Reading a nanobody interface with a Streptococcus XRE family regulator

The starting design is a nanobody (VHH) that lays its three CDR loops and a little framework against helices and loops of its target, an XRE family transcriptional regulator from Streptococcus. Every structure and outcome here is a computational prediction, and none comes from an assay.

Target sequence: MTKTAPNRIKALRKEAGLTQQALADHLGLNRQAISSWERGVNSLRVDHAEKVGQFFRVSAGYVLGLTMDKTDHGLRKR

Starting binder: QVQLAESGGGLVQAGGSLRLSCAASGRIDDFIVIGWFRQAPGKERDFVAGIFTGDGSPYYADSVKGRFTITRDNYKNTLYLQMDSLKPEDTAVYYCKGWSPSSSFSPPSYVWGQGTLVTVSS

Predicted starting complex, target first:
């Protein structure tokens, strides 16, 4: 049982209307990797969270479930 | 905010064809992804086809691959769904949906059209 490390990939993907395959293809990733992250089977590395976050225009921290703040720009946070 | 309006639904016999249109009140390229969903009576809304507006790459649900074609006309700000080889299982209300991610100046948004009914008779 490995469904204990929530991330926001599934929610972001479904909100955008993307299949796992379409997201994977667009990002140059493996569909199985996306599936495993969504099911909580494998840990989501920071570099992959950054790649996903760049597409959805949210922070890697938001993708990882570490913050409620979607922005990673830092431009206007202060 | 861009609004979406579907048209082109109707009654068609199995094996027939139908083309749906989704007229946008603004630029389709303001969305990152735009596509079609459908909802059959008593069922959940299911993905049908989508397109990445940046490069025009389409993607499809397995159930419609080879039968449906999504296209767009950026001059008319209109998304199309060409539906060929229609089956009774394709009977549903078809919805157009556009999605934009958040930015420094706006929250994420998505827009649904009102839907257009497609009925495929056997």
């Amino acid at each position: 049982m490995t469904k204990t490390a929530p991330n926001r990939i599934k929610a972001l993907r479904k909100e955008a209307g993307l299949t796992q395959q379409a997201l994977a293809d667009h990002l140059g990733l493996n569909r199985q990797a996306i599936s495993s992250w969504e099911r909580g089977v494998n840990s989501l590395r920071v570099d992959h969270a950054e790649k996903v976050g760049q597409f959805f225009r949210v922070s890697a921290g938001y993708v990882l479930g570490l913050t409620m703040d979607k922005t990673d720009h830092g431009l206007r946070k202060r | 905010q861009v609004q979406l309006a579907e048209s082109g639904g109707g009654l068609v016999q199995a094996g027939g064809s139908l083309r749906l249109s989704c007229a946008a009140s603004g630029r389709i390229d303001d969305f990152i992804v735009i596509g079609w969903f459908r909802q059959a009576p008593g069922k959940e809304r299911d993905f049908v086809a989508g397109i990445f507006t940046g490069d025009g790459s389409p993607y499809y649900a397995d159930s419609v691959k080879g039968r449906f074609t999504i296209t767009r006309d950026n001059y008319k700000n209109t998304l199309y769904l060409q539906m060929d080889s229609l089956k009774p299982e394709d009977t549903a209300v078809y919805y157009c949906k556009g999605w934009s991610p958040s930015s420094s100046f706006s929250p994420p948004s998505y827009v649904w059209g009102q839907g257009t009914l497609v009925t495929v008779s056997s």

Numbering is sequential along each chain rather than by an antibody scheme. In the binder's CDR1, Ile32 rests on target Phe55 and Val33 on target Leu18, while framework Phe47 meets target Thr19. In CDR2, Phe52 covers the target's Leu18, Ala22, His26 and Phe55, and Tyr59 hydrogen-bonds to the backbone of target Gly17. From CDR3, Trp99 lies against the target's Ala16, Phe55 and Phe56, Lys97 and Tyr110 reach target Glu15, Pro101 and Ser102 meet target Arg57, and Pro108 touches target Lys70.

Each round makes swaps in the binder and compares the variant with the current lead, at first the starting design.

What happens with p.Ile32Val in CDR1 and p.Ser102Pro in CDR3?

Result: The pair is predicted to strengthen binding and becomes the current lead. The smaller Val32 still reaches target Phe55. Ser102 bonded to the backbone of target Arg57, whereas Pro102 bonds to that residue through its own backbone and also rests against it. Proline may stiffen the loop usefully, though neither swap is tested alone.

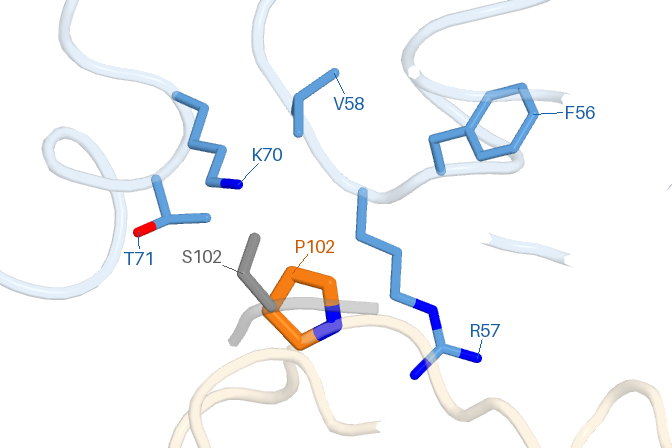
p.Ser102Pro near target Phe56, Arg57 and Lys70, with the old side chain gray, the new one orange and target residues blue. Each close-up shows one of several predicted models, with close polar atoms joined by dashes; the description keeps to bonds found in a majority of the models.

How does the lead respond to p.Tyr59Ser with p.Trp99Phe?

Result: This is a much poorer predicted binder, with no reliable placement on the target. Serine is probably too short to copy Tyr59's bond to target Gly17, and phenylalanine offers less surface than tryptophan to target Ala16, Phe55 and Phe56. Either loss could matter.

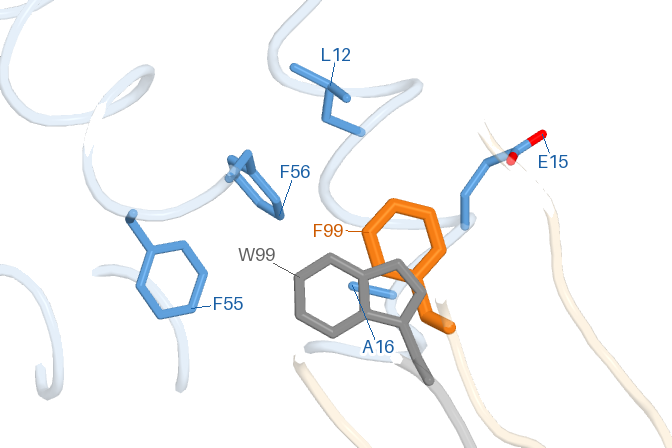
p.Trp99Phe beside target Glu15, Ala16, Phe55 and Phe56.

What about p.Val32Thr together with p.Tyr59Arg?

Result: The swaps are predicted to weaken binding greatly, and the pose becomes uncertain. Threonine puts a hydroxyl where valine met target Phe55. Arginine replaces the ring lying along target Gly17, Leu18, Thr19 and Ala22 with a flexible, charged chain, plausibly a poor match for this uncharged patch.

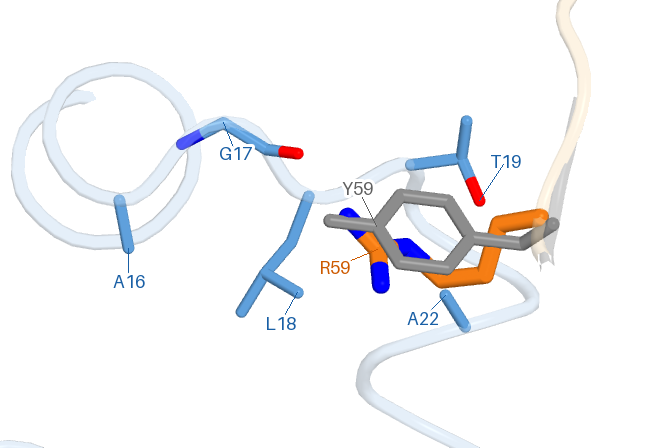
p.Tyr59Arg laid onto the earlier pose, by target Gly17, Leu18, Thr19 and Ala22.

Within CDR3, what do p.Lys97Asp and p.Pro102Gln do?

Result: A far weaker binder is expected, and no dependable complex emerges. Lys97 bonded to the backbone of target Glu15; aspartate is shorter and brings negative charge toward an acidic residue. Glutamine also gives up proline's rigidity beside target Arg57.

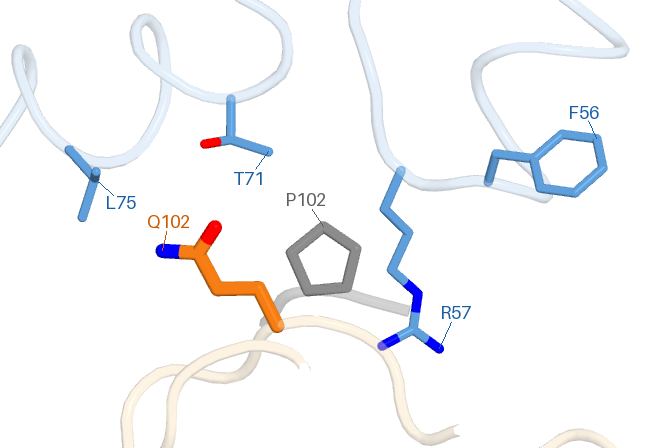
p.Pro102Gln laid onto the earlier pose, near target Phe56 and Arg57.

Where do p.Tyr59His and, in CDR3, p.Tyr110Met take the design?

Result: They are computed to be strongly unfavorable. His59 keeps contact with target Ala22 but loses the bond to target Gly17 and the rest of tyrosine's footprint, perhaps because its ring is smaller. Met110 only grazes target Glu15, where Tyr110 rested.

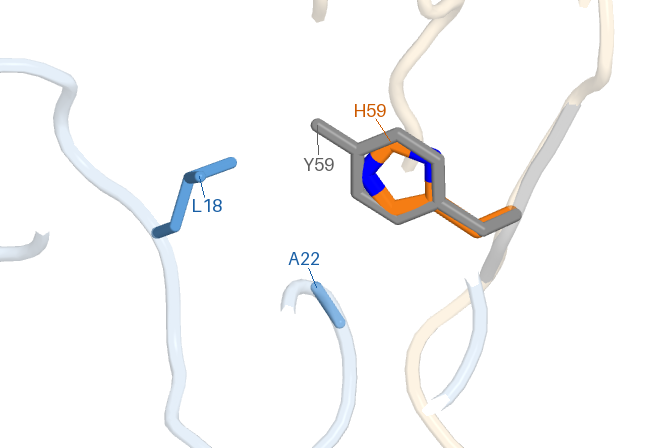
p.Tyr59His by target Leu18 and Ala22, with the old binder laid onto the new pose.

What does p.Pro108Ser in CDR3 do on its own?

Result: It is predicted to boost binding and joins the current lead. Pro108 has no stable target contact in the preceding lead, while Ser108 hydrogen-bonds to target Glu15. A small hydroxyl suits an acidic partner, so that bond is a likely source of the gain.

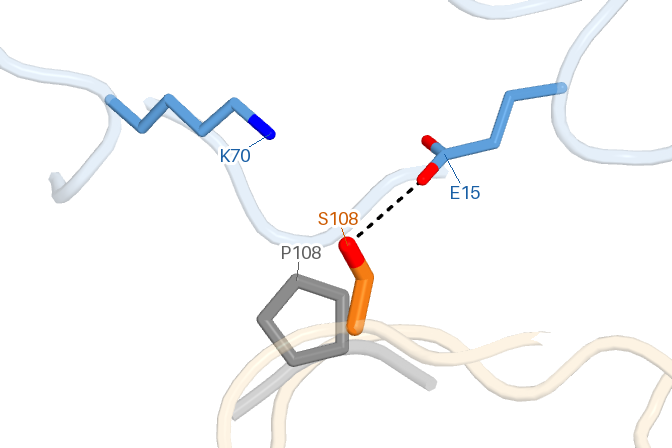
p.Pro108Ser with target Glu15 and Lys70.

How does the single aromatic exchange p.Trp99Tyr fare?

Result: It is predicted to diminish binding sharply, leaving the placement in doubt. Trp99 spans target Glu15, Ala16, Phe55 and Phe56. Tyrosine is narrower and has a polar tip, so this largely nonpolar site seems to need tryptophan's broad double ring.

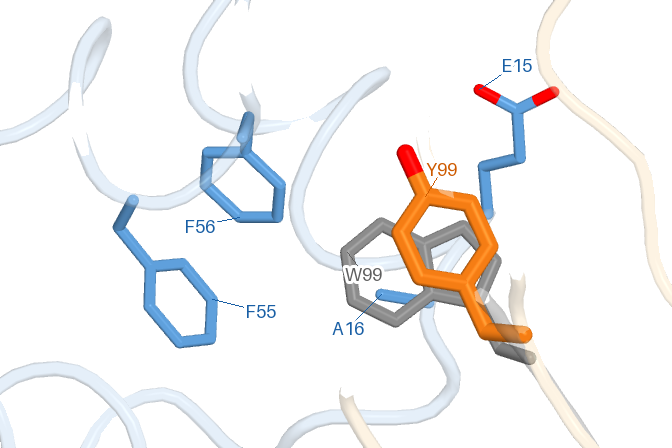
p.Trp99Tyr among target Glu15, Ala16, Phe55 and Phe56.

What follows from p.Phe52Tyr and p.Tyr59Asp, both in CDR2?

Result: The variant is a far poorer predicted binder. Tyr52 holds target His26 and Phe55 but leaves Leu18 and Ala22, and Asp59 loses the bond to target Gly17, merely brushing Ala22 and His26. The binder shifts, gaining CDR1 contacts with target Phe56 and Arg57 but losing others, including Lys97's bond to target Glu15. Added polarity may unseat CDR2.

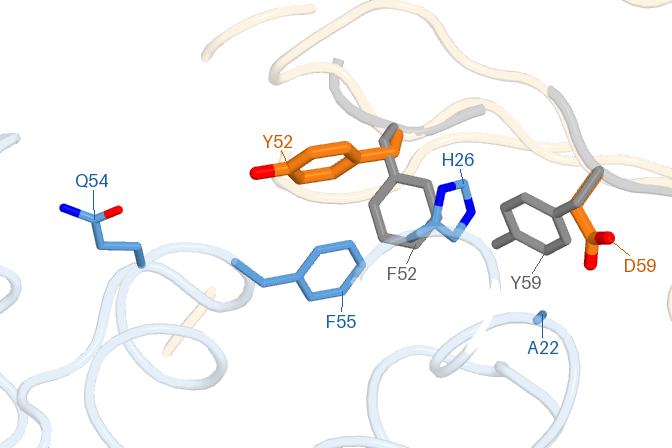
p.Phe52Tyr and p.Tyr59Asp by target Ala22, His26 and Phe55, with the old binder laid onto the new pose.

And p.Tyr59Phe combined with p.Pro102Ala?

Result: Binding is predicted to weaken severely, and no trustworthy pose is found. Phenylalanine keeps the ring but lacks the hydroxyl that presumably bonds to target Gly17. Alanine removes the proline ring from target Arg57, so the hydroxyl cannot be singled out.

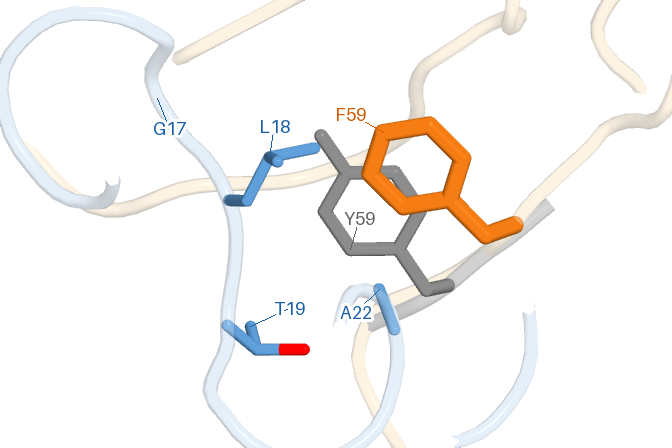
p.Tyr59Phe along target Gly17, Leu18, Thr19 and Ala22.

What is the effect of p.Tyr59Met with p.Tyr110Phe?

Result: This design is expected to be a much weaker binder, and its position is unresolved. Methionine supplies neither a flat ring nor a hydroxyl for the target's Gly17 loop, which may matter more than the hydroxyl Phe110 gives up near target Glu15.

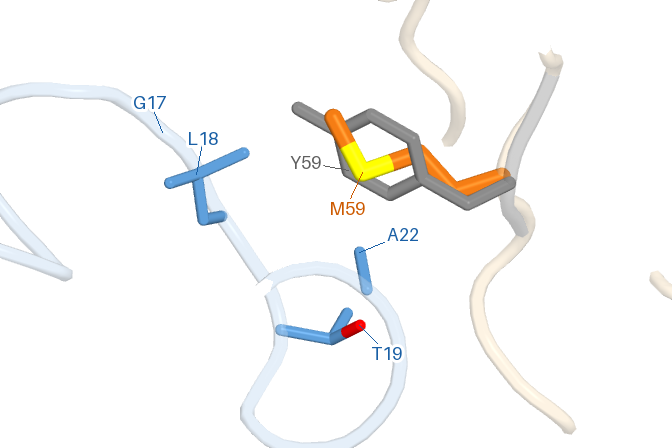
p.Tyr59Met laid onto the earlier pose, by target Gly17, Leu18, Thr19 and Ala22.

Taken alone, what does p.Pro102Ile change?

Result: The swap is computed to be highly unfavorable. Ile102 scarcely reaches target Arg57, where proline sat. CDR1 gains contacts with target Phe56 and Arg57, but binder Val33, Phe47 and Phe52 lose target Leu18, Thr19 and Ala22, respectively. Such distant effects suggest that proline contributes loop shape as well as nonpolar surface.

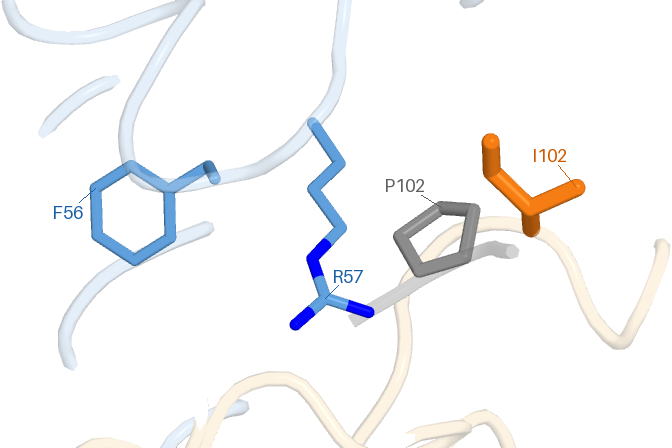
p.Pro102Ile next to target Phe56 and Arg57.

How does p.Phe52Glu play out?

Result: It is predicted to weaken binding drastically, with no credible docking arrangement. Phe52 covers target Leu18, Ala22, His26 and Phe55. Glutamate removes the ring and would bury a charge on this mostly hydrophobic surface, which is likely costly.

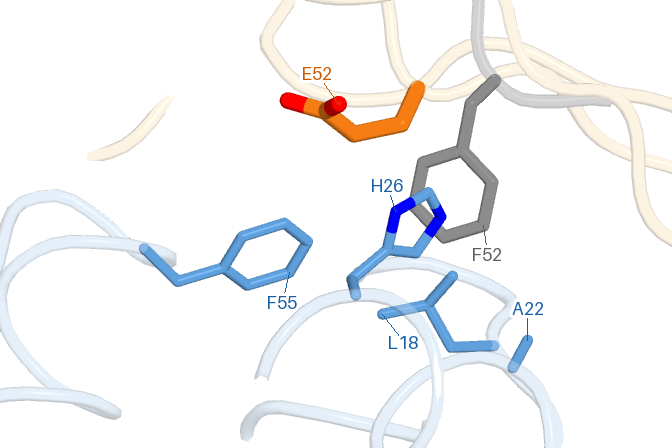
p.Phe52Glu facing target Leu18, Ala22, His26 and Phe55.

What do p.Pro58Thr in CDR2 and p.Tyr110Thr bring?

Result: They give a much poorer predicted binder. Position 58 has no lasting target contact either way, and Thr110 hardly meets target Glu15. The pose moves: Val32 gains target Arg57, but Tyr59 loses its bond to target Gly17 and Trp99 leaves target Phe55. Pro58 may help position its neighbor Tyr59, though the pairing leaves that open.

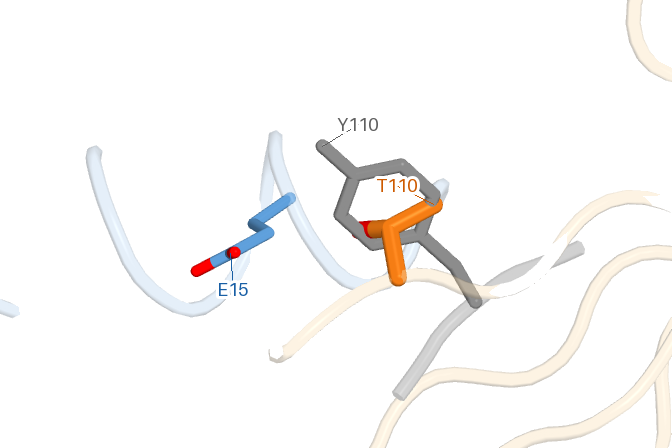
p.Tyr110Thr beside target Glu15.

What comes of p.Lys97Phe with p.Ser108Tyr?

Result: The combination is predicted to diminish binding greatly. Both old side chains hydrogen-bonded to target Glu15. Now Phe97 leans on target Ala16, Tyr108 finds no steady partner, and Trp99 also loses Glu15. A new touch between Phe47 and target Gly17 apparently cannot replace the polar bonds.

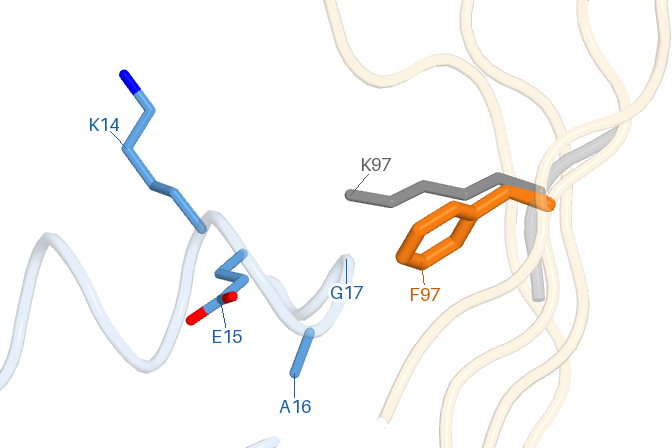
p.Lys97Phe near target Lys14, Glu15, Ala16 and Gly17.

How do p.Phe52Arg and, in CDR3, p.Pro101Leu affect the complex?

Result: They are computed to be very unfavorable, and the binder cannot be placed with confidence. Arginine brings charge to the target's Leu18 and Phe55 patch, probably as ill-suited as glutamate. Leucine also replaces a rigid proline that rested on target Arg57.

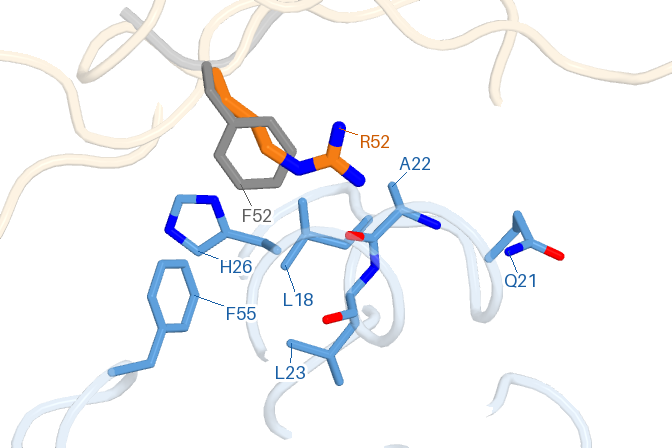
p.Phe52Arg laid onto the earlier pose, by target Leu18, Ala22, His26 and Phe55.

What if p.Trp99Tyr is paired with p.Pro102Ser?

Result: The expected binding is far weaker, with no settled pose. Tyr99 alone already does this, plausibly by covering less of target Phe55 and Phe56. Restoring the original serine beside target Arg57 offers no rescue.

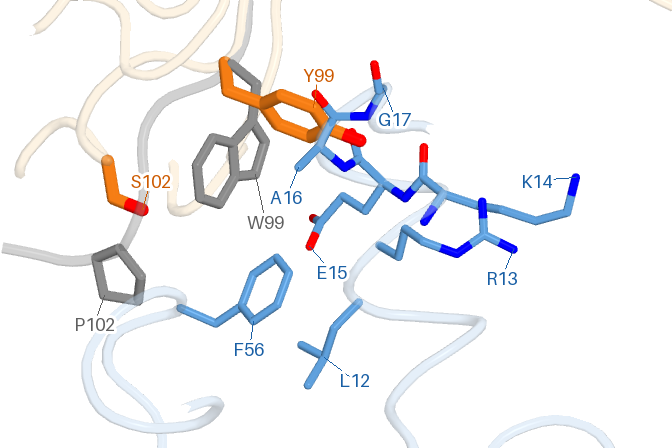
p.Trp99Tyr and p.Pro102Ser laid onto the earlier pose, with target Glu15, Ala16 and Phe56.

What happens when p.Val33Ser in CDR1 accompanies p.Phe52Tyr?

Result: This is a far poorer predicted binder whose pose is unreliable. Val33 and Phe52 both lie against target Leu18, and each swap adds a hydroxyl there. The leucine probably favors nonpolar neighbors.

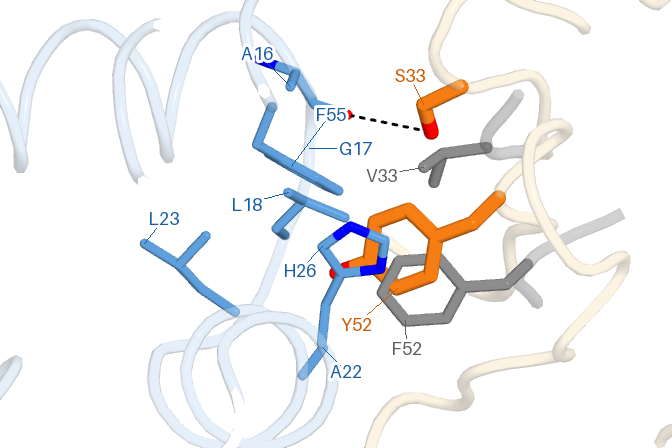
p.Phe52Tyr and p.Val33Ser around target Leu18, Ala22, His26 and Phe55.

How does the design fare with p.Ser104Arg and p.Tyr110Val in CDR3?

Result: The swaps are predicted to strengthen binding, and both enter the current lead. Ser104 had no regular partner, and Arg104 only skims target Leu75, Arg76 and Arg78. Val110 keeps contact with target Glu15, and Trp99 gains a hydrogen bond to it. That bond may help, but neither swap can claim the credit.

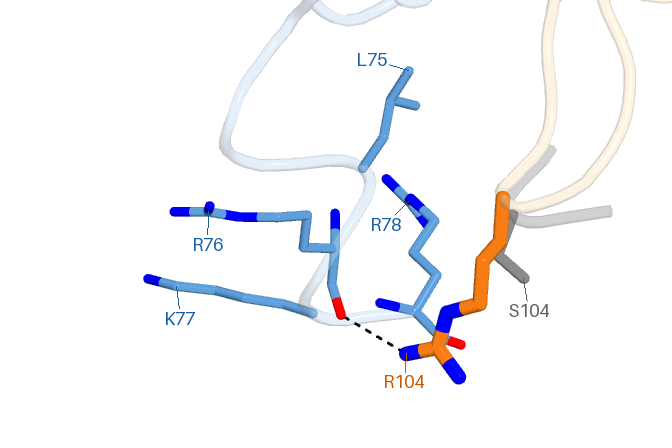
p.Ser104Arg near target Leu75, Arg76 and Arg78.

What do p.Val32Thr and p.Arg104Pro do?

Result: Predicted binding is about unchanged, so the current lead stays. Thr32, shaped much like valine, still meets target Phe55. Pro104 has no firm contact, and Trp99's bond to target Glu15 disappears, so neither that bond nor Arg104 looks essential. Threonine's apparent tolerance also points to p.Tyr59Arg as the likelier problem in their earlier pairing.

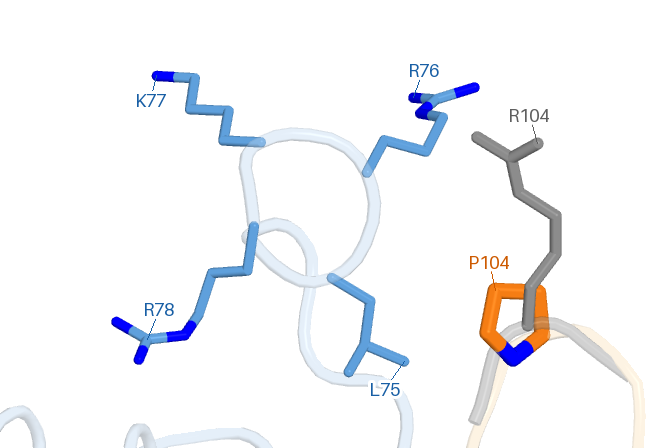
p.Arg104Pro near target Leu75, Arg76 and Arg78.

The best design overall carries p.Ile32Val, p.Ser102Pro, p.Ser104Arg, p.Pro108Ser and p.Tyr110Val. It is a far better predicted binder than the start, with a confidently modelled interface.

Final binder: QVQLAESGGGLVQAGGSLRLSCAASGRIDDFVVIGWFRQAPGKERDFVAGIFTGDGSPYYADSVKGRFTITRDNYKNTLYLQMDSLKPEDTAVYYCKGWSPPSRFSPSSVVWGQGTLVTVSS

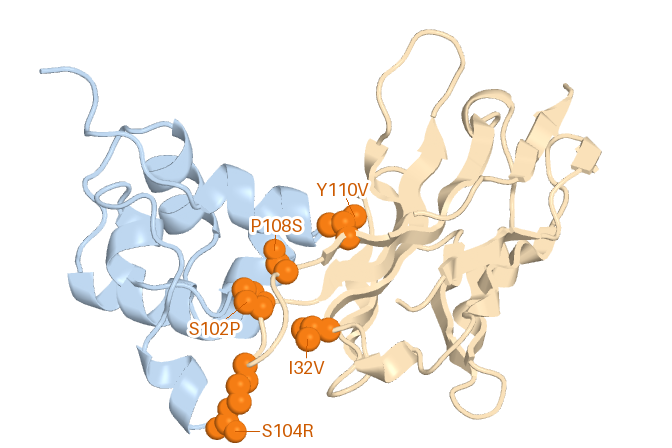
The whole final complex, with the target pale blue, the binder pale orange and side chains that differ from the start as orange spheres.

The predictions favor a nonpolar, aromatic core on this target: binder Phe52 over target Leu18, Ala22, His26 and Phe55, and binder Trp99 over target Ala16, Phe55 and Phe56, supported by compact side chains at 32 and 33. They also favor binder Tyr59, with a ring and hydroxyl for the target's Gly17 loop, although its replacements always come with another swap.

Around that core, they favor hydrogen-bond donors near target Glu15, with binder Lys97 reaching the backbone and a small Ser108 alongside, and proline at binder 102 against target Arg57. Binder positions 32 and 104 look more forgiving. Valine suits 110, while other replacements there appear only in unfavorable pairs. The changes to avoid, by these predictions, are charge or added polarity at 52, a smaller ring at 99, a branched side chain in place of Pro102, and swaps that give up the bonds to target Glu15 and Gly17.